Mutating a minibinder against a transcriptional activator

The target was a transcriptional activator, shown here in whole or in part: MKLSKKDYDLLDKELMQFKDIDKSIATRQMELMSKDGINFITYRTNGLLNHPDMIVEKWSDDLILRNMDIFKETVQKLIEEMDNEQKEIFSLHWLNHQYSWEEVMFYINCSKSSIYRKRKAILKIYAKLKGWH

The starting minibinder was: SKEEEIERIIEKIEAVEEFIEAIVKKYLGKPQSPSTLKSVKLILKVLMRFLKVLYEELEEAISEEKEFNKKEEKEEE

Predicted structure:
């Protein structure tokens, strides 16, 4: 597999969304529940759900939710395939404070060329899991 | 403002909690088909997950307000 610099930057940026994926899924599910003016900023109207089966069907049919679930599952598989050092890098750069690569370099005490090699290794695994070849 | 953000999060929490209670009163404790109960349980699970997200956002907002207030107290010296 040969990935360009643009490919690596795209995959890197995409993984930045994983930090908030549970929030994004929950927010979308709440949006789909809003049938009679449920307001996510203030939920003071007591619109009761009359058809719970229809709400669940809406969630199952929603392509945005399906894509979010696929993304989440793909990253979970990525985490399972990573070794301990890769998991530490993932936590520093894509989770927690989302440190820059220069900051990650200092935290794990490695050279600039070493950190970018380690970045590429993680992103190659992710590309494979997404079905990129 | 940060104080206004905190108030908005609290209002959302209260609204979600009221909605959970309304669903419980409407569906749980009364005869329902197994299919309806399954759907209601799933909806409650999603609402509880969203409530957890809101509490996490509230904790973050409160923490950020504390750090801001510390910084202002130092600058007033």
């Amino acid at each position: 597999m040969k990935l360009s610099k643009k490919d690596y930057d795209l995959l890197d940026k995409e993984l930045m969304q994983f930090k908030d994926i549970d929030k994004s899924i929950a927010t979308r599910q709440m949006e789909l529940m809003s049938k009679d003016g449920i307001n996510f900023i203030t939920y003071r109207t007591n619109g009761l759900l009359n058809h719970p089966d229809m709400i669940v069907e809406k969630w199952s049919d929603d392509l945005i939710l399906r894509n979010m679930d696929i993304f989440k599952e793909t990253v979970q598989k990525l985490i399972e395939e990573m070794d301990n050092e890769q998991k530490e890098i993932f936590s520093l750069h894509w989770l927690n404070h989302q440190y820059s690569w220069e900051e990650v370099m200092f935290y794990i005490n490695c050279s600039k060329s070493s950190i970018y090699r380690k970045r590429k290794a993680i992103l190659k695994i992710y590309a494979k899991l997404k079905g990129w070849h | 403002s940060k104080e206004e953000e905190i108030e908005r999060i609290i209002e959302k929490i209260e609204a979600v909690e009221e909605f959970i209670e309304a669903i419980v009163k409407k569906y749980l404790g009364k005869p329902q088909s197994p299919s309806t109960l399954k759907s209601v349980k799933l909806i409650l699970k999603v609402l509880m997950r969203f409530l957890k997200v809101l509490y996490e956002e509230l904790e973050e907002a409160i923490s950020e307000e504390k750090e801001f207030n510390k910084k202002e107290e130092k600058e007033e010296e």

All structures and binding effects described here came from computation, not measurement.

The first step changed binder Lys12 to Met, Glu18 to Leu and Phe19 to Tyr, and for predicted binding it was neutral. Leu18 rested on target Tyr43, which the glutamate had only grazed. The ring at position 19 kept target Met33 and Leu49 but exchanged its other partners. The starting sequence remained the working design.

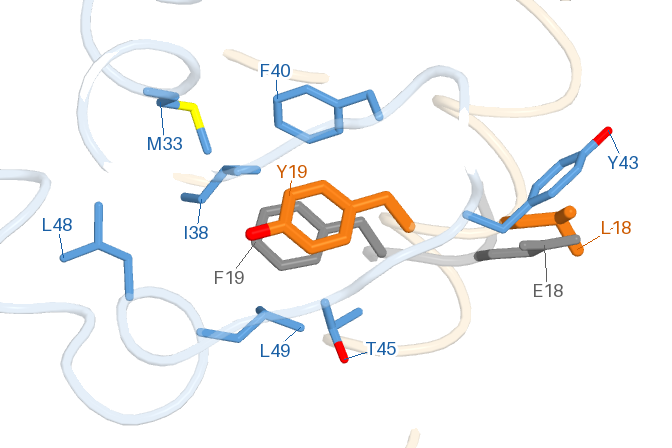
Phe19 to Tyr and Glu18 to Leu near target Met33, Tyr43 and Leu49, with old side chains gray, new ones orange and target residues blue. Here and below, any dashes link polar atoms that lie close in one sampled model; the text goes by what most predictions agree on, which may be fewer bonds.

With Glu11 to Arg, Glu14 to Lys and Tyr27 to His, the binder's affinity was expected to hold steady. Histidine reproduced tyrosine's hydrogen bond to the target's Leu49 backbone and its contact with Pro52. Neither charge reversal involved a lasting target contact, and nothing was kept.

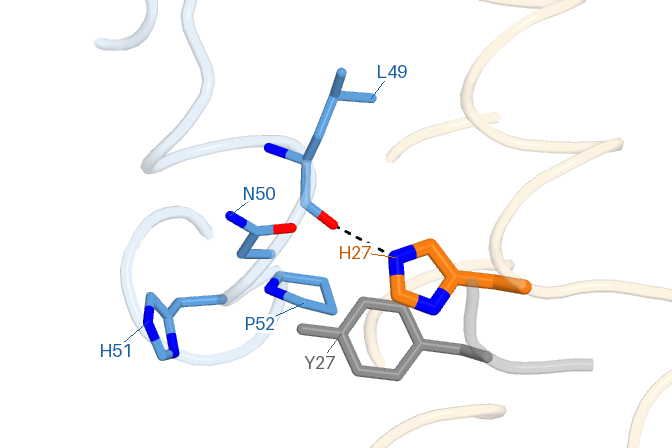
Tyr27 to His beside target Leu49 and Pro52.

In silico, the Glu18 to Asp variant's affinity was on par with the working design. Both acids only brushed target Tyr43, so shortening the side chain probably had little to disturb. Glutamate stayed.

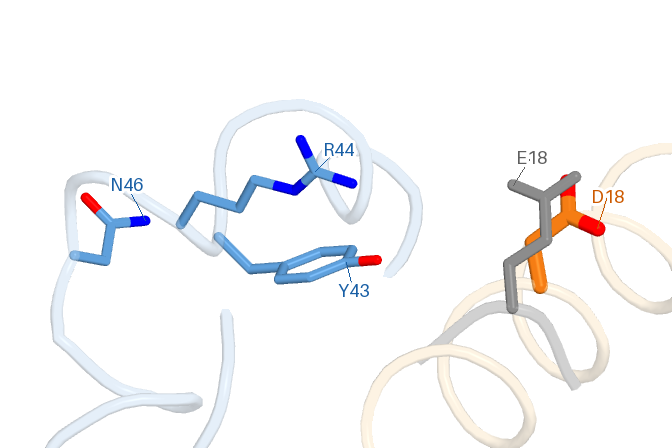
Glu18 to Asp near target Tyr43 and Arg44.

With Phe19 to Thr and Leu42 to Val, predicted affinity rose, and both entered the working design. Threonine gave up the ring's contacts with target Met33, Tyr43, Leu48 and Leu49, while valine still met target Val56 and Trp59. The contacts did not explain this gain.

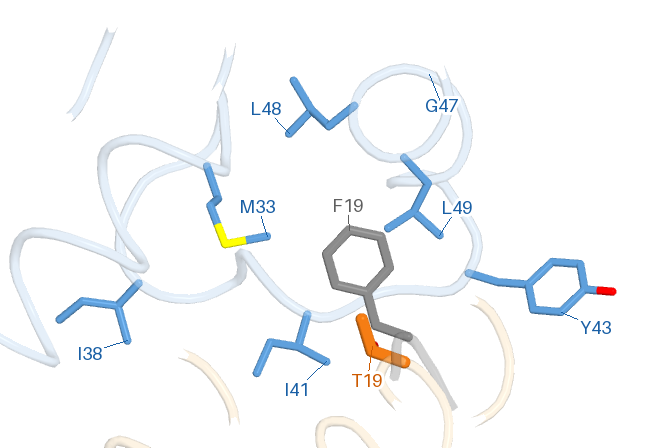
Phe19 to Thr among target Met33, Tyr43, Leu48 and Leu49.

After Ile43 to Leu and Arg49 to Lys, the modelled interface was plausibly less stable, and the pair was dropped. Ile43 had touched target Pro52, Ile55, Val56 and Trp59, whereas leucine reached only Trp59. Binder Arg49 had only glancing contacts to lose, so the altered branching at position 43 was the likelier cause.

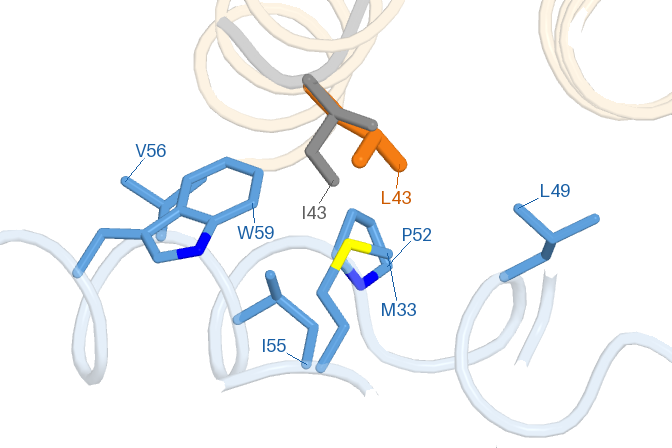
Ile43 to Leu near target Pro52, Ile55, Val56 and Trp59.

As far as predicted binding went, combining Leu47 to Ala, Phe50 to Leu and Val53 to Ile was beneficial, and all were carried forward. Ala47 still touched target Met30, Leu50 kept target Ala26, and Ile53 reached target Asp22 as well as Lys23. Elsewhere, binder Glu14 and Glu18 formed salt bridges with target Arg44, while hydrogen bonds to target Leu49 and Asn50 disappeared. No single mutation could be credited.

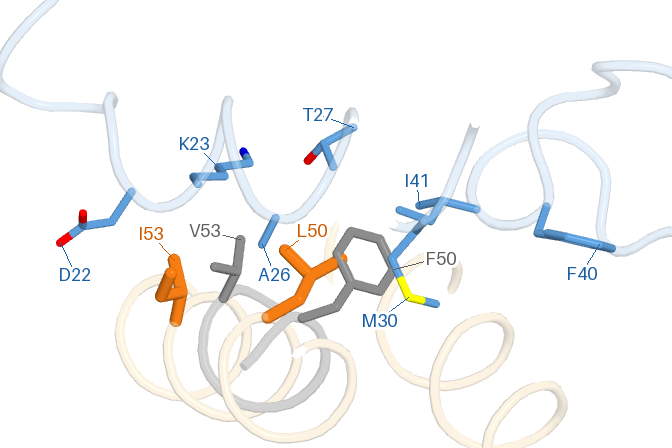
Phe50 to Leu and Val53 to Ile facing target Asp22, Lys23, Ala26 and Met30.

When the binder carried Ile43 to Phe, its affinity was predicted to fall. The ring left target Pro52, Ile55 and Trp59 for Met30 and Leu48, and the binder shifted on the target. Together with the leucine result, this suggested that the site depended on shape as well as hydrophobicity. Isoleucine stayed.

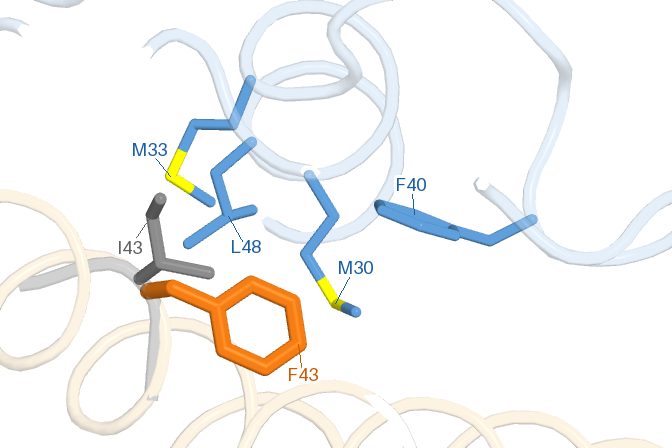
Ile43 to Phe near target Met30, Met33 and Leu48, with the old binder laid onto the new pose.

The computed affinity of the Val42 to Lys variant improved over the working design, and lysine was adopted. Its contact moved from target Trp59 to Val56, a reminder that lysine's long carbon chain can serve as a packing surface. Binder Lys12, Ala15 and Leu50 also settled against target Tyr43, so part of the benefit may have been indirect.

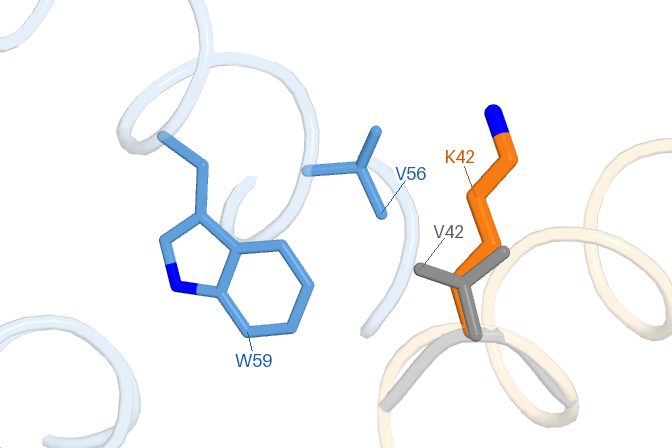
Val42 to Lys beside target Val56 and Trp59.

With Glu18 to Asp, Tyr27 to Gln and Ser39 to Lys, predicted affinity fell, and the set was discarded. Asp18 still paired with target Arg44, and Gln27 still touched target Pro52. Lys39 replaced serine's hydrogen bond to target Asp53 with a salt bridge but lost Pro52. Poorer coverage of that proline may have outweighed the new charge pair.

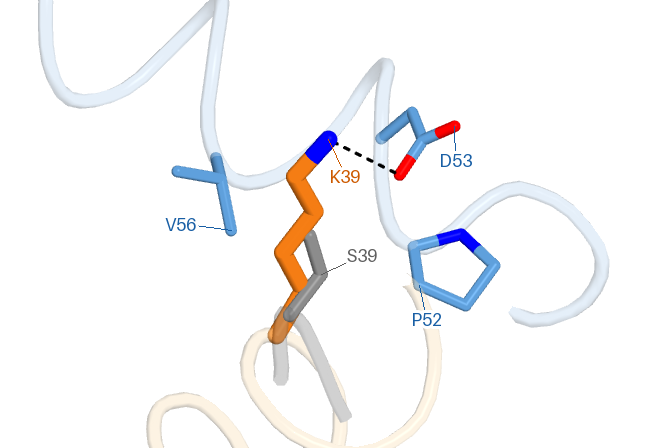
Ser39 to Lys near target Pro52, Asp53 and Val56.

The interface after Lys12 to Tyr, Val46 to Leu and Leu50 to Arg was predicted to be far less stable, so none was kept. The variant could not be placed reliably, leaving its contacts unknown. Binder Val46 and Leu50 had both lain against target Ala26, where extra bulk or charge may have been hard to fit.

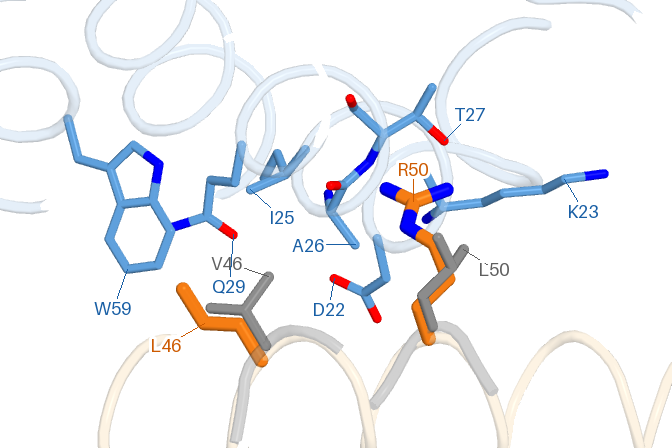
Leu50 to Arg and Val46 to Leu near target Ala26, Gln29 and Trp59, with the variant laid onto the earlier design's pose.

For modelled binding, the step combining Ala15 to Ser, Glu18 to Tyr and Leu50 to Ile was strongly detrimental. The binder shifted, and Ser15 hydrogen-bonded to the backbone of target Phe40 and Ile41. However, Tyr18 lost the salt bridge to target Arg44, and Ile50 left target Ala26 and Tyr43 for Met30. The new bonds apparently could not compensate, and the working design stood.

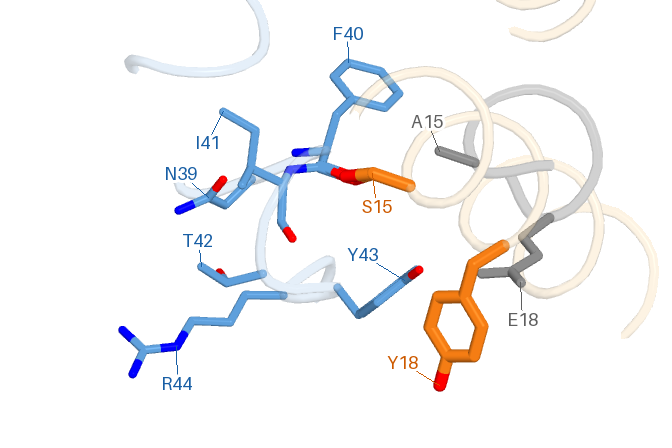
Ala15 to Ser and Glu18 to Tyr near target Phe40, Ile41, Tyr43 and Arg44.

A binder carrying Leu50 to Lys alone was expected to lose much of its affinity. Lysine hydrogen-bonded to target Thr27 and touched Met30, but abandoned target Ala26 and Tyr43. This step isolated position 50 and suggested that a charged tip was poorly suited to leucine's largely nonpolar site. Leucine was retained.

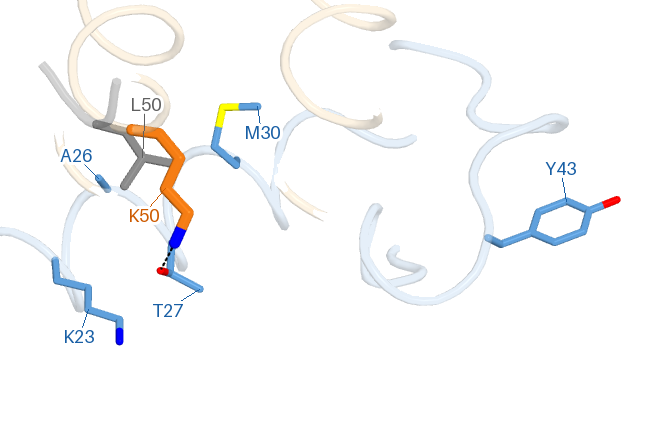
Leu50 to Lys among target Ala26, Thr27, Met30 and Tyr43.

In silico, the variant with Ala15 to Gly, Ala22 to Glu and Tyr27 to Phe improved in affinity and became the working design. Glu22 and Phe27 both gained contact with target Leu49, and the ring kept target Pro52. Gly15 only skimmed the target strand that alanine had rested on, while binder Val16 and Thr19 reached target Tyr43 and Thr45, respectively. Removing a methyl group may have let the helix settle, though no mutation was tested alone.

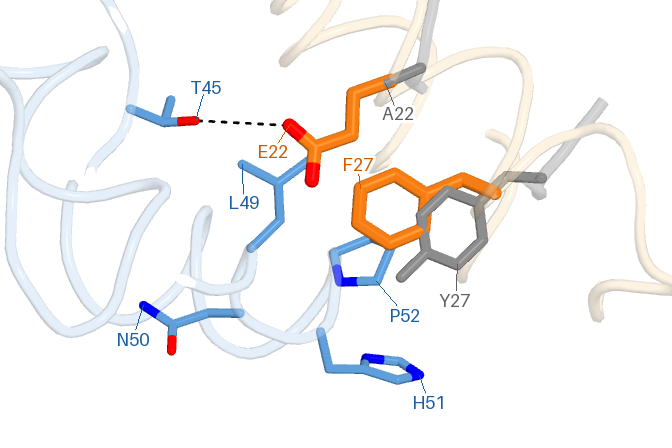
Tyr27 to Phe and Ala22 to Glu beside target Leu49 and Pro52.

With Glu11 to Lys, Lys25 to Glu and Glu73 to Gly, computed affinity stayed where it was, as did the working design. Glu11 had leaned on target Thr42, and lysine only grazed it and Ile41. Binder positions 25 and 73 had no persistent target contact before or after.

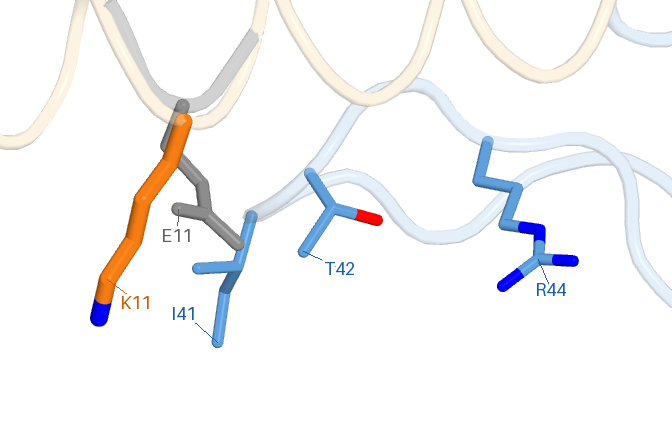
Glu11 to Lys near target Ile41 and Thr42.

After Lys12 to Val and Val16 to Trp, the modelled interface was plausibly much less stable, and both were rejected. Val12 removed a positive charge near target Lys23 but lost target Ile41, while Trp16 kept target Met30 but lost Tyr43. Binder Thr19 and Glu22 also lost contacts, as though the large indole had disturbed the helix's fit.

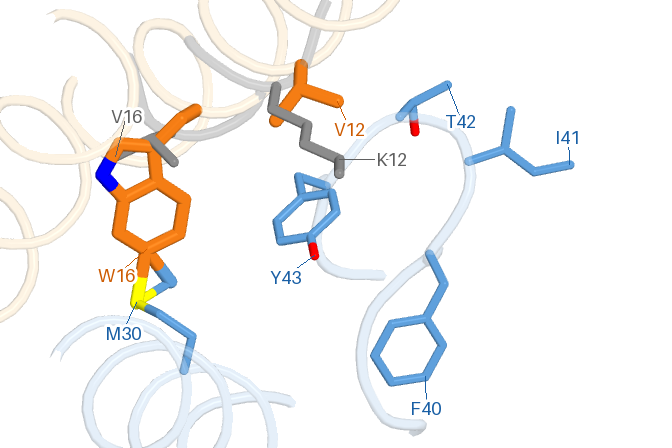
Lys12 to Val and Val16 to Trp near target Met30, Ile41 and Tyr43.

In terms of predicted binding, Glu22 to Ser, Val46 to Leu and Leu50 to Phe were together highly detrimental, and were not kept. Ser22 lost target Leu49, Leu46 traded target Met33 for Met30, and Phe50 added target Thr27 and Met30. Binder Thr19 lost its own contact with that methionine, so the added bulk may have brought crowding.

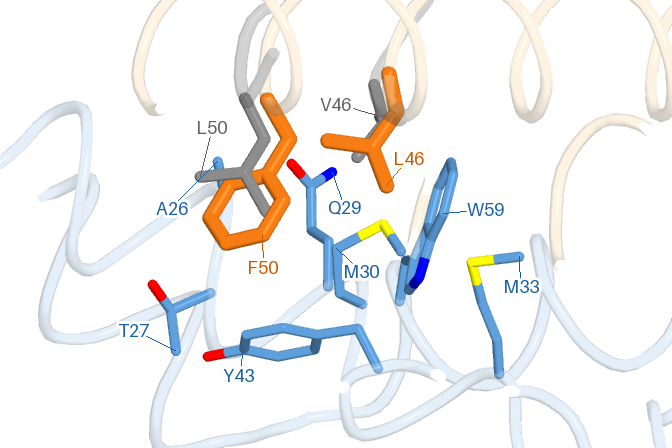
Val46 to Leu and Leu50 to Phe among target Ala26, Met30, Met33 and Tyr43.

When the binder carried Lys42 to Met, its affinity was predicted to hold steady. Methionine lay against target Val56 as lysine had, suggesting that reach mattered more than charge here. Lysine stayed.

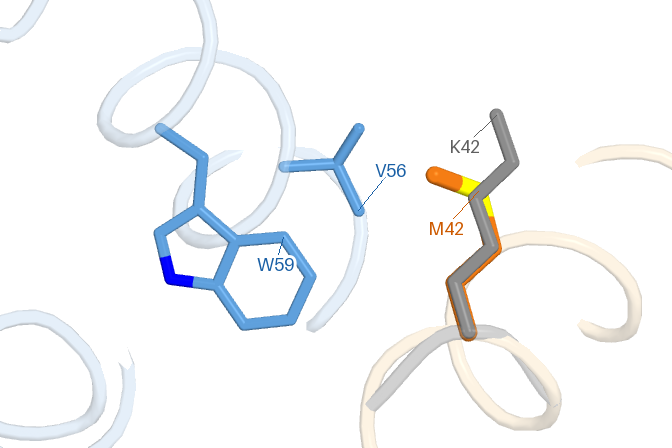
Lys42 to Met beside target Val56 and Trp59.

The best design overall carried Ala15 to Gly, Phe19 to Thr, Ala22 to Glu, Tyr27 to Phe, Leu42 to Lys, Leu47 to Ala, Phe50 to Leu and Val53 to Ile. Its interface was modelled with confidence, and its predicted binding was far better than at the start.

Its sequence was: SKEEEIERIIEKIEGVEETIEEIVKKFLGKPQSPSTLKSVKKILKVAMRLLKILYEELEEAISEEKEFNKKEEKEEE

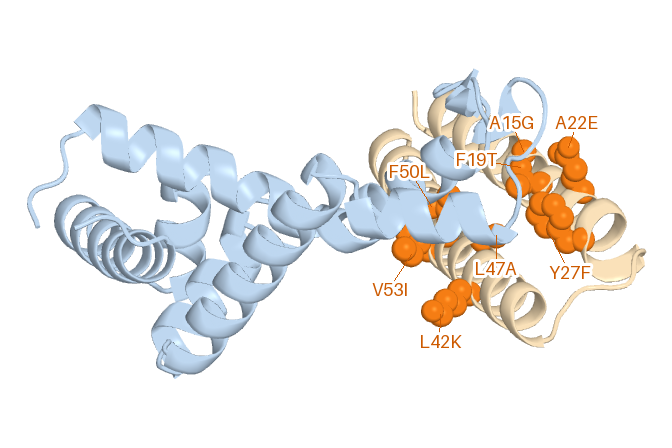
The final complex, with the target pale blue, the binder pale orange and side chains that differ from the start as orange spheres.

On the binder's second helix, the predictions favored a closely fitted aliphatic row: Ile43 against target Met33, Pro52, Ile55 and Trp59, Val46 against target Ala26 and Trp59, and Leu50 against target Ala26 and Tyr43. Position 42 did best with a long side chain reaching target Val56. Polar contacts flanked this row, with binder Thr36 and Ser39 hydrogen-bonding to target Asp53 and binder Glu57 pairing with target Lys23.

On the first helix, they favored small residues at positions 15, 16 and 19, an acid at 18 for target Arg44, and Glu22 and Phe27 covering the target's Leu49 loop, although most of that evidence came from combined mutations. The clearest things to avoid were phenylalanine at binder position 43 and a positive charge at 50, followed less certainly by extra bulk at 16, 46 or 50.